Researcher: Which surface does this nanobody cover on its target, a bacterial heavy-metal-associated domain-containing protein?

Target: MNDTALKNKVIQTLLDIIPHLEIAHHIPGRIRLRISFSGIESLQGVDLGNHVNQIPGILSVRVNALALSAVVEYDPERLDPGLWEALAGLKDRPEQTKEVVDRLLALWG

Starting nanobody: QVQLVESGGGLVQAEGSLRLSCLVSGDLFEYSRFGWYRQAPGKQREFVARILASGTTSYADSVRGRFTISKDNSKKTLYLQMGSLQPEDTAVYYCRLEGSPEYWGQGTQVTVSS

Predicted complex (target, then binder):
């Protein structure tokens, strides 16, 4: 998979999981995410941890499948903490999707 | 705004095949989620198939194994390949951009004769 296809796949996967995703706790550099039970069926076959790990600035991802949660550690100078908040907010402000996609694409640039 | 235009419907004999197309205008096609729905006379519109931005697909039980949803991001086109068609597949088929706001096509008629 070439670099363009890889980053598009990562972004597509993120956008598919956002409707089912909640921020449980967030400080710069560390975010805890939960996936709703309604999302489990809809996301069947999606490798969430593998795709998130490929985002520039991610340092580690620890998934707790039983609790339907993940803790992500990241470099806040590389990956703006506000970008996580903007992503999580897209279900409420879908008109901002192009702006957020452009910000995500810029991570690889 | 987004427009969706279906094509490819028609009359086909049982056990035959058809491919429906849905051309989508607007930005963000490759980051959008789409579905096919159908409505037979006198019945409610029902879900047929869905494709997520990532390409992950899901199907109604009645069509699993016979129908395939796909998309071509470069052509901004959604497809439904329908095989092993039966008279009960007769309906108007609609493509839909999933989400809020949602957008629908005007539909294309598929008629399966016995």
């Amino acid at each position: 998979m070439n670099d363009t296809a890889l980053k598009n796949k990562v972004i597509q996967t993120l956008l598919d999981i956002i409707p089912h995703l909640e921020i449980a706790h967030h400080i710069p550099g560390r975010i805890r995410l939960r996936i709703s039970f309604s999302g489990i069926e809809s996301l069947q076959g999606v490798d969430l941890g593998n795709h998130v790990n490929q985002i520039p600035g991610i340092l580690s991802v620890r998934v707790n499948a039983l609790a339907l949660s993940a803790v992500v550690e990241y470099d806040p100078e590389r990956l703006d903490p506000g970008l996580w908040e903007a992503l999580a907010g897209l279900k409420d402000r879908p008109e901002q999707t192009k702006e957020v996609v452009d910000r995500l694409l810029a991570l690889w640039g | 705004q987004v427009q969706l235009v279906e094509s490819g419907g028609g009359l086909v004999q049982a056990e035959g095949s058809l491919r429906l197309s849905c051309l989508v205008s607007g930005d963000l096609f490759e980051y959008s989620r789409f579905g096919w729905y159908r409505q037979a006379p006198g019945k409610q519109r029902e879900f047929v198939a869905r494709i997520l931005a990532s390409g992950t697909t899901s199907y109604a039980d009645s069509v699993r194994g016979r129908f395939t949803i796909s998309k071509d991001n470069s052509k901004k086109t959604l497809y439904l390949q329908m095989g092993s068609l039966q008279p009960e597949d007769t309906a108007v088929y609609y493509c839909r951009l999933e989400g809020s706001p949602e957008y629908w096509g005007q539909g294309t008629q598929v008629t399966v004769s016995s």

Modeller: A largely helical patch, including Gln12, Leu15, Asp16, Thr97, Lys98 and Val101. Numbering is sequential along each chain, not by antibody convention. All structures and outcomes here are computed predictions, untested by experiment.

Researcher: Binder Leu28 touches target Thr97 and Lys98, Leu52 meets Asp16, and Ser100 grazes Pro94. What's the predicted outcome of p.Leu28Phe+p.Leu52Ile+p.Ser100Pro?

Modeller: A large reduction. No reliable pose emerges, and no single change can be blamed.

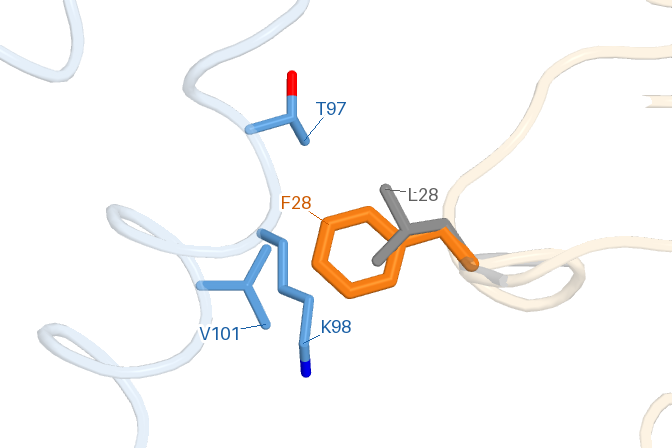
p.Leu28Phe overlaid on the earlier pose near Thr97, Lys98 and Val101, with the old side chain gray, the new orange and target residues blue. Only one of the repeated predictions is pictured each time, with dashes for its possible hydrogen bonds; a bond that most other predictions lack is treated as absent in the text.

Researcher: Imagine only p.Arg33Ser, in CDR1, where arginine brushes target Leu15, Asp16 and Pro19. How would affinity compare?

Modeller: Far lower in the prediction, with no dependable pose. Such faint contacts don't explain it.

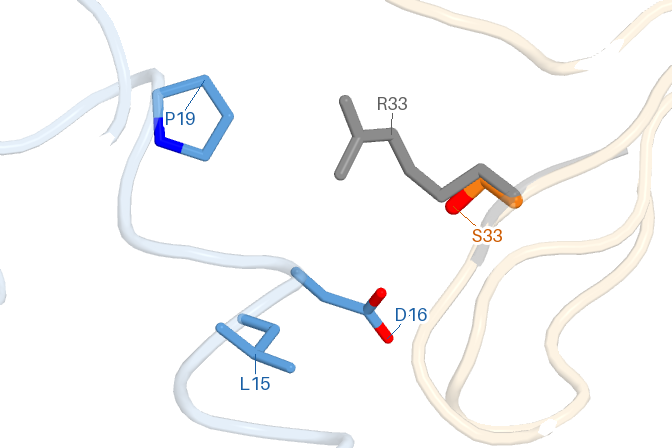
p.Arg33Ser near target Leu15, Asp16 and Pro19.

Researcher: Should p.Leu52Val go into affinity maturation? That CDR2 leucine rests on target Asp16.

Modeller: No; predicted binding falls sharply. The pose becomes uncertain, perhaps because the shorter, beta-branched valine fits poorly.

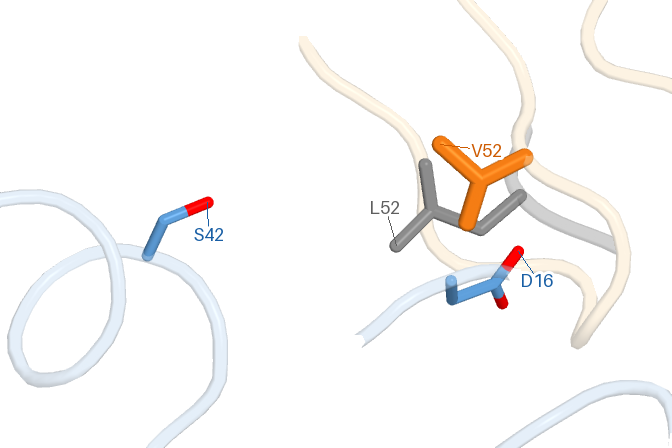
p.Leu52Val near target Asp16 and Ser42.

Researcher: Neighbouring Ala53 touches target Gln12, and its backbone hydrogen-bonds to Asp16. What does p.Ala53Val do?

Modeller: It raises predicted affinity and becomes the running best. Valine keeps both contacts and adds packing against Leu15 and Asp16, probably filling spare room with nonpolar surface. Binder Arg33 gains a hydrogen bond to target His20, while Glu30 loses one to Gln12.

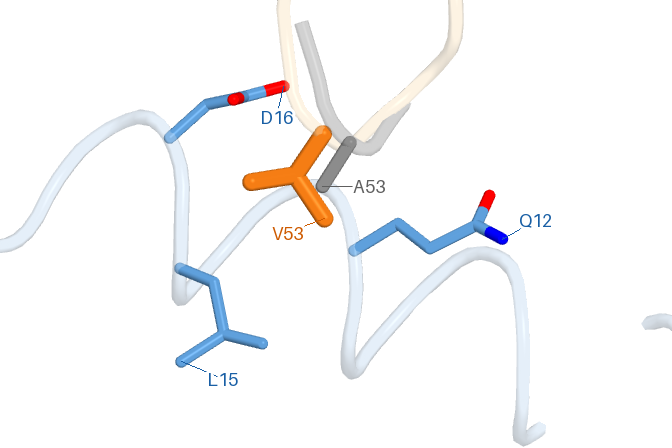
p.Ala53Val beside target Gln12, Leu15 and Asp16.

Researcher: Binder Leu28, in CDR1, now lies against target Pro94. What's the outcome of p.Leu28Ile?

Modeller: A predicted reduction. No trustworthy pose remains to show why.

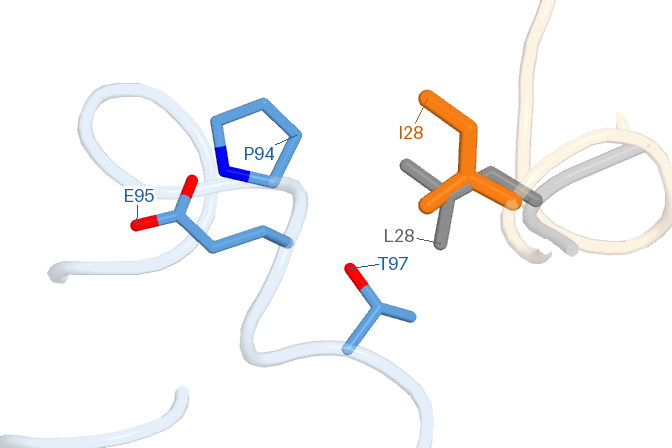
p.Leu28Ile near target Pro94, Glu95 and Thr97.

Researcher: Imagine p.Arg33Pro+p.Phe34Tyr+p.Pro101Arg. Arg33 bonds to target His20, Phe34 has no steady partner, and Pro101 in CDR3 skims Pro94. How does that compare?

Modeller: Higher predicted affinity, so all three carry forward. The pose shifts, and Arg101 forms a salt bridge with target Asp92. Pro33 hardly makes contact and Tyr34 has no stable partner, but binder Val2, Leu28 and Leu97 gain packing on target Glu95, Thr97 and Pro94, respectively. The credit can't be divided.

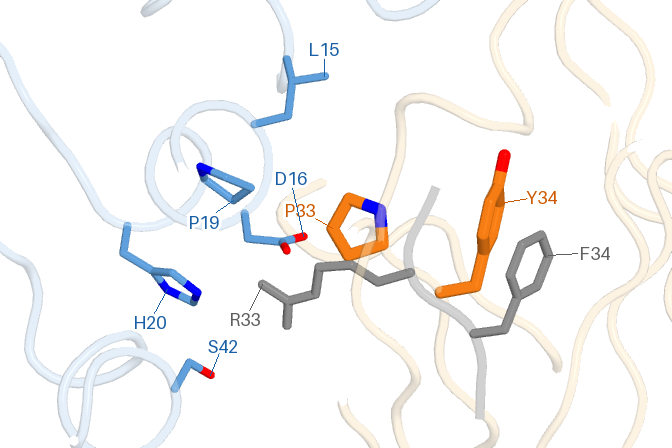
p.Arg33Pro+p.Phe34Tyr near target Leu15, Asp16, Pro19, His20 and Ser42.

Researcher: Should p.Pro33Tyr go in? The proline only brushes target Leu15, Asp16 and Pro19.

Modeller: No; it seems to undermine binding badly. Tyrosine contacts Asp16, Pro19 and Ser42 and hydrogen-bonds to His20, but the pose moves and binder Val2, Asp27 and Leu28 lose helix contacts. The ring may wedge the partners apart.

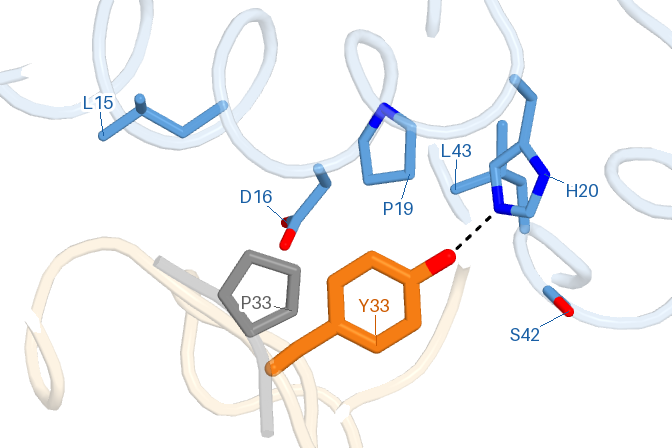
p.Pro33Tyr among target Leu15, Asp16, Pro19, His20, Ser42 and Leu43.

Researcher: What does p.Pro33Arg+p.Leu52Pro+p.Tyr103Phe do? Besides Pro33's light contacts, Leu52 meets target Asp16 and Tyr103 meets Pro94.

Modeller: It greatly reduces predicted affinity, leaving no credible pose. Proline could distort CDR2, but this mutant doesn't isolate that.

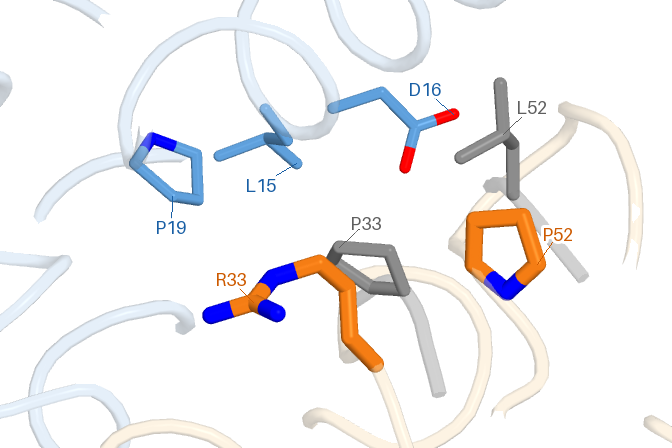
p.Pro33Arg+p.Leu52Pro near target Leu15, Asp16 and Pro19.

Researcher: Binder Tyr31 covers target Leu15, Thr97 and Val101, Ser54 hydrogen-bonds to Asp16 through backbone and side chain, and Leu97 touches Pro94. What's the outcome of p.Tyr31Phe+p.Ser54Trp+p.Leu97Ile?

Modeller: A steep predicted drop, without a convincing pose. Replacing serine's small hydroxyl side chain with a bulky ring beside Asp16 is one possible cause.

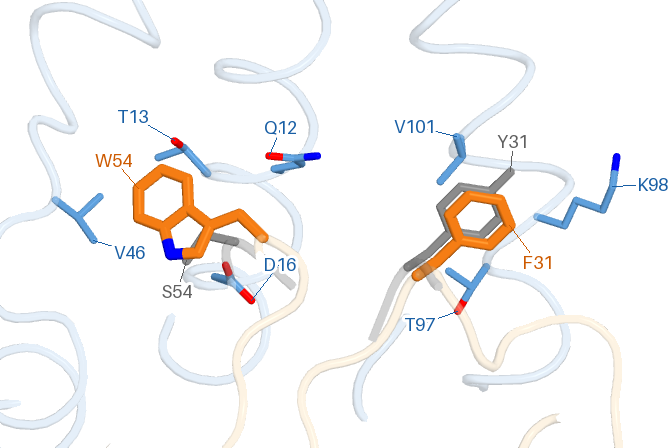
p.Tyr31Phe+p.Ser54Trp near target Gln12, Asp16, Thr97 and Val101.

Researcher: Imagine p.Tyr31Asn alone, at that same CDR1 contact. How would it compare?

Modeller: Lower predicted affinity. Asparagine keeps target Leu15 and Val101 but loses Thr97, and the salt bridge to Asp92 goes, although binder Arg50 gains a bond to Ser42. A small amide probably covers this nonpolar patch less well.

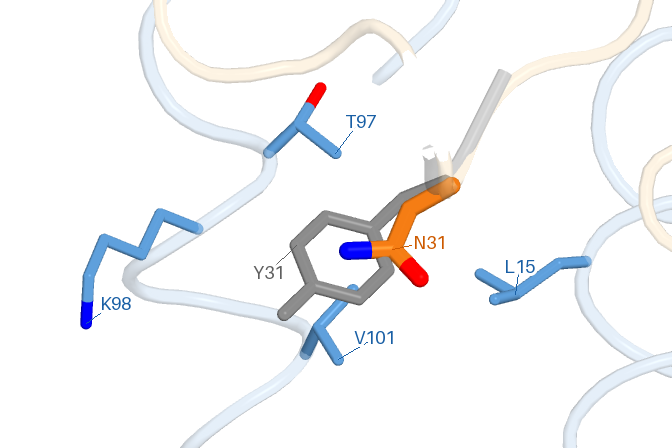
p.Tyr31Asn facing target Leu15, Thr97, Lys98 and Val101.

Researcher: Should p.Gly99Asp go in? This CDR3 glycine grazes target Pro19 and Lys91.

Modeller: No; it seems to weaken binding. Aspartate meets target Pro94, the pose shifts, and binder Val2 and Asp27 lose Glu95 and Lys98. The loop may need glycine's flexibility or small size.

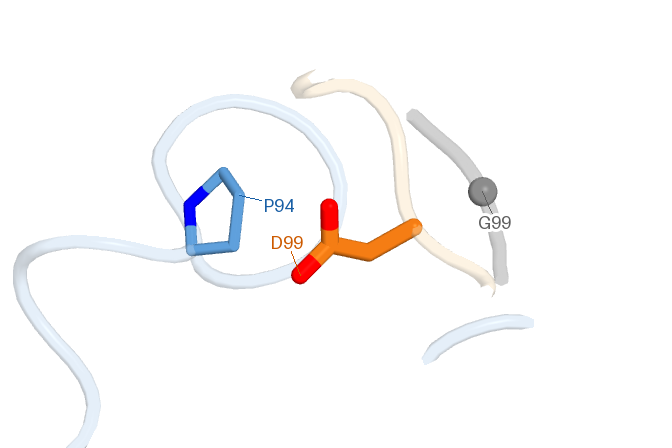
p.Gly99Asp near target Pro94, with the old binder overlaid on the new pose.

Researcher: What does p.Thr56Ile do? That CDR2 threonine has no lasting target contact.

Modeller: It raises predicted affinity and joins the running best. Isoleucine reaches target Val46, a hydrophobic pairing that apparently outweighs losing the Asp92 salt bridge and binder Val53's packing against Asp16.

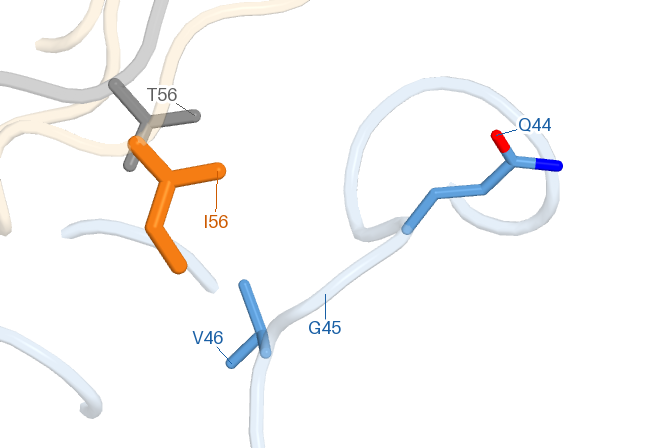
p.Thr56Ile beside target Gln44, Gly45 and Val46.

Researcher: Binder Glu98, in CDR3, lightly touches target Pro19 and Ser42. What's the outcome of p.Glu98Lys?

Modeller: A large predicted reduction. Lysine finds no steady partner, and binder Val2 and Asp27 lose their helix contacts. Reversing the charge may remove a useful hydrogen-bond acceptor.

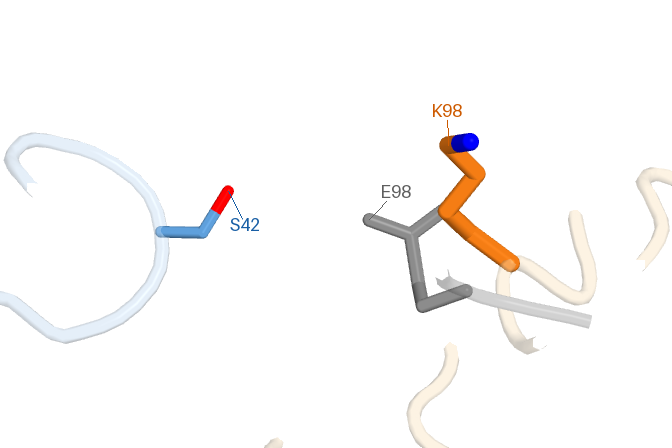
p.Glu98Lys near target Ser42.

Researcher: Imagine p.Tyr31Trp+p.Leu97Arg+p.Tyr103His. Tyr31 covers target Leu15, Thr97, Lys98 and Val101, while the other two touch Pro94. How would affinity compare?

Modeller: Much lower, as modelled. The pose shifts and tryptophan keeps all but Lys98, while Arg97, His103 and Val2 all leave target Pro94. Its ring probably prefers nonpolar neighbours, though the changes aren't separated.

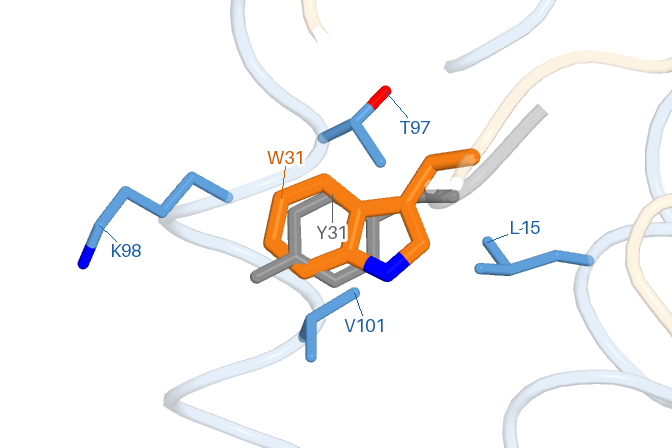
p.Tyr31Trp against target Leu15, Thr97, Lys98 and Val101.

Researcher: Should p.Pro33Gln go in? The proline now rests on target Pro19.

Modeller: No; predicted binding declines. Glutamine hydrogen-bonds to target His20 and the backbone of Leu15 and Asp16, so the contacts don't explain the loss. Those bonds may not repay the cost of shedding water.

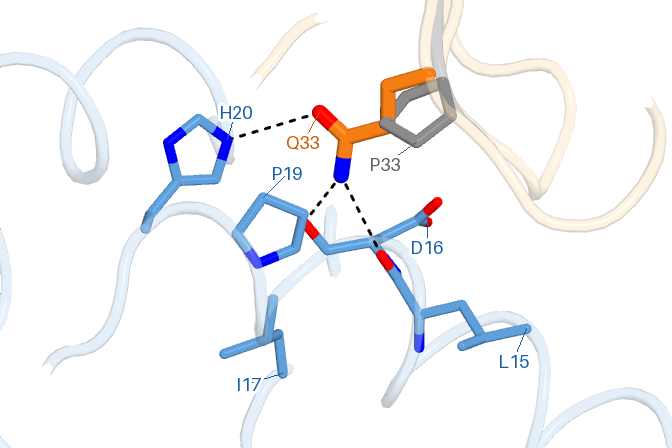
p.Pro33Gln near target Leu15, Asp16, Pro19 and His20.

Researcher: What does p.Leu28Ile+p.Pro33Ser+p.Glu98Asp do? Leu28 touches target Pro94 and Thr97, Pro33 meets Pro19, and Glu98 brushes Pro19 and Ser42.

Modeller: It raises predicted affinity, and all three are kept. Ile28 retains only Thr97 and Ser33 grazes Asp16. Binder Asp98 hydrogen-bonds to target His20 and Ser42, and Arg50 to Ser42 and the Glu41 backbone. That network may be responsible, though nothing isolates it. Ile28 and Ser33 each fared badly alone in earlier designs, so context may matter.

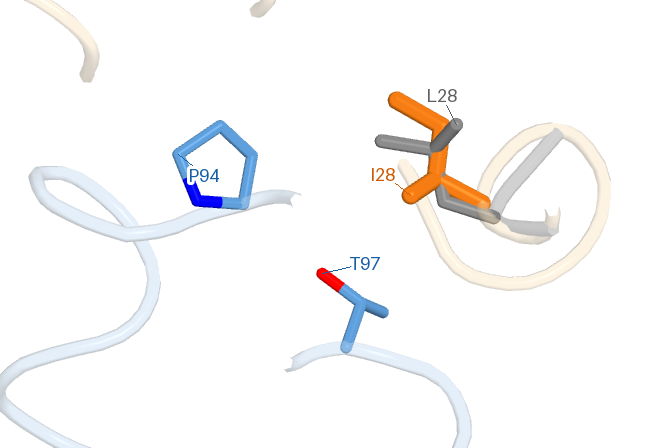
p.Leu28Ile near target Pro94 and Thr97.

Researcher: Binder Asp27 touches target Lys98, Leu52 meets Asp16, and Ser54 hydrogen-bonds to Asp16. What's the outcome of p.Asp27Glu+p.Leu52Phe+p.Ser54Thr?

Modeller: A large predicted reduction. Those contacts persist, Phe52 adds target Leu43 and Val46, and Thr54 adds Gln12. However, binder Ile56 loses Val46, Arg50 loses Glu41 and Tyr31 loses Lys98. Added CDR2 bulk may displace useful neighbours.

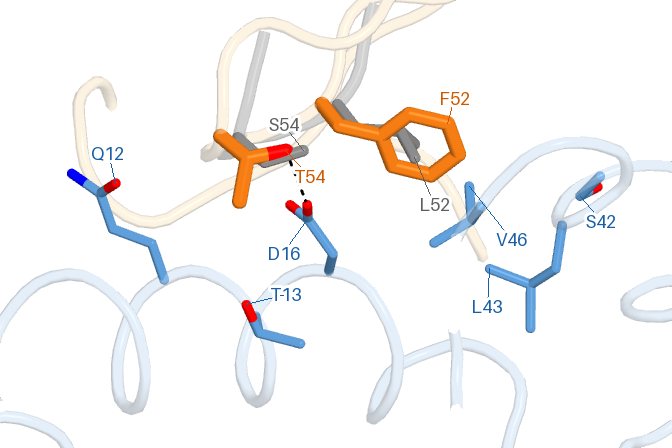
p.Leu52Phe+p.Ser54Thr near target Gln12, Asp16, Leu43 and Val46.

Researcher: Which design is best overall?

Modeller: The one carrying p.Leu28Ile+p.Arg33Ser+p.Phe34Tyr+p.Ala53Val+p.Thr56Ile+p.Glu98Asp+p.Pro101Arg, predicted to bind far better than the start, with a confidently modelled interface.

Final nanobody: QVQLVESGGGLVQAEGSLRLSCLVSGDIFEYSSYGWYRQAPGKQREFVARILVSGITSYADSVRGRFTISKDNSKKTLYLQMGSLQPEDTAVYYCRLDGSREYWGQGTQVTVSS

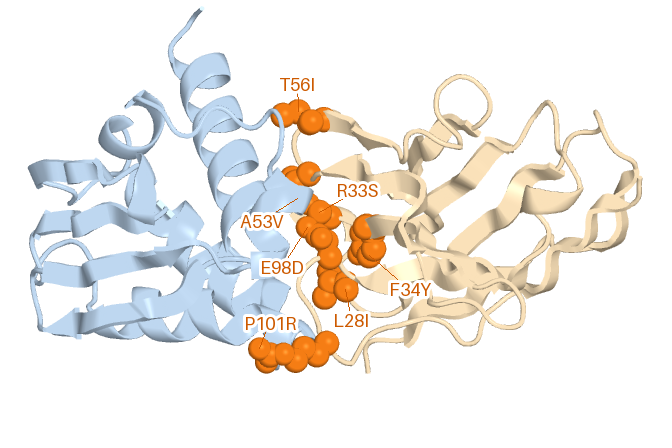
The final complex, target pale blue and binder pale orange, with side chains that differ from the start as orange spheres.

Researcher: What does this target want from a binder?

Modeller: The predictions favor nonpolar cover on the helices: binder Tyr31 over target Leu15, Thr97, Lys98 and Val101, Val53 against Gln12 and Leu15, and Val2, Leu97 and Tyr103 around Pro94. Binder Asp27 and Ile28 border target Lys98 and Thr97, while hydrophobic Ile56 reaches Val46.

They also favor well-placed polar partners. Target Asp16 takes hydrogen bonds from binder Ser54 and the Val53 backbone, with Leu52 alongside. Target His20 and Ser42 suit a short acid at binder position 98, with Arg50 also bonding to Ser42.

They argue against replacing binder Leu52, putting asparagine at 31, tyrosine or glutamine at 33, lysine at 98 or aspartate at 99. Extra local contacts tend to be a poor trade when they disturb the rest of the interface.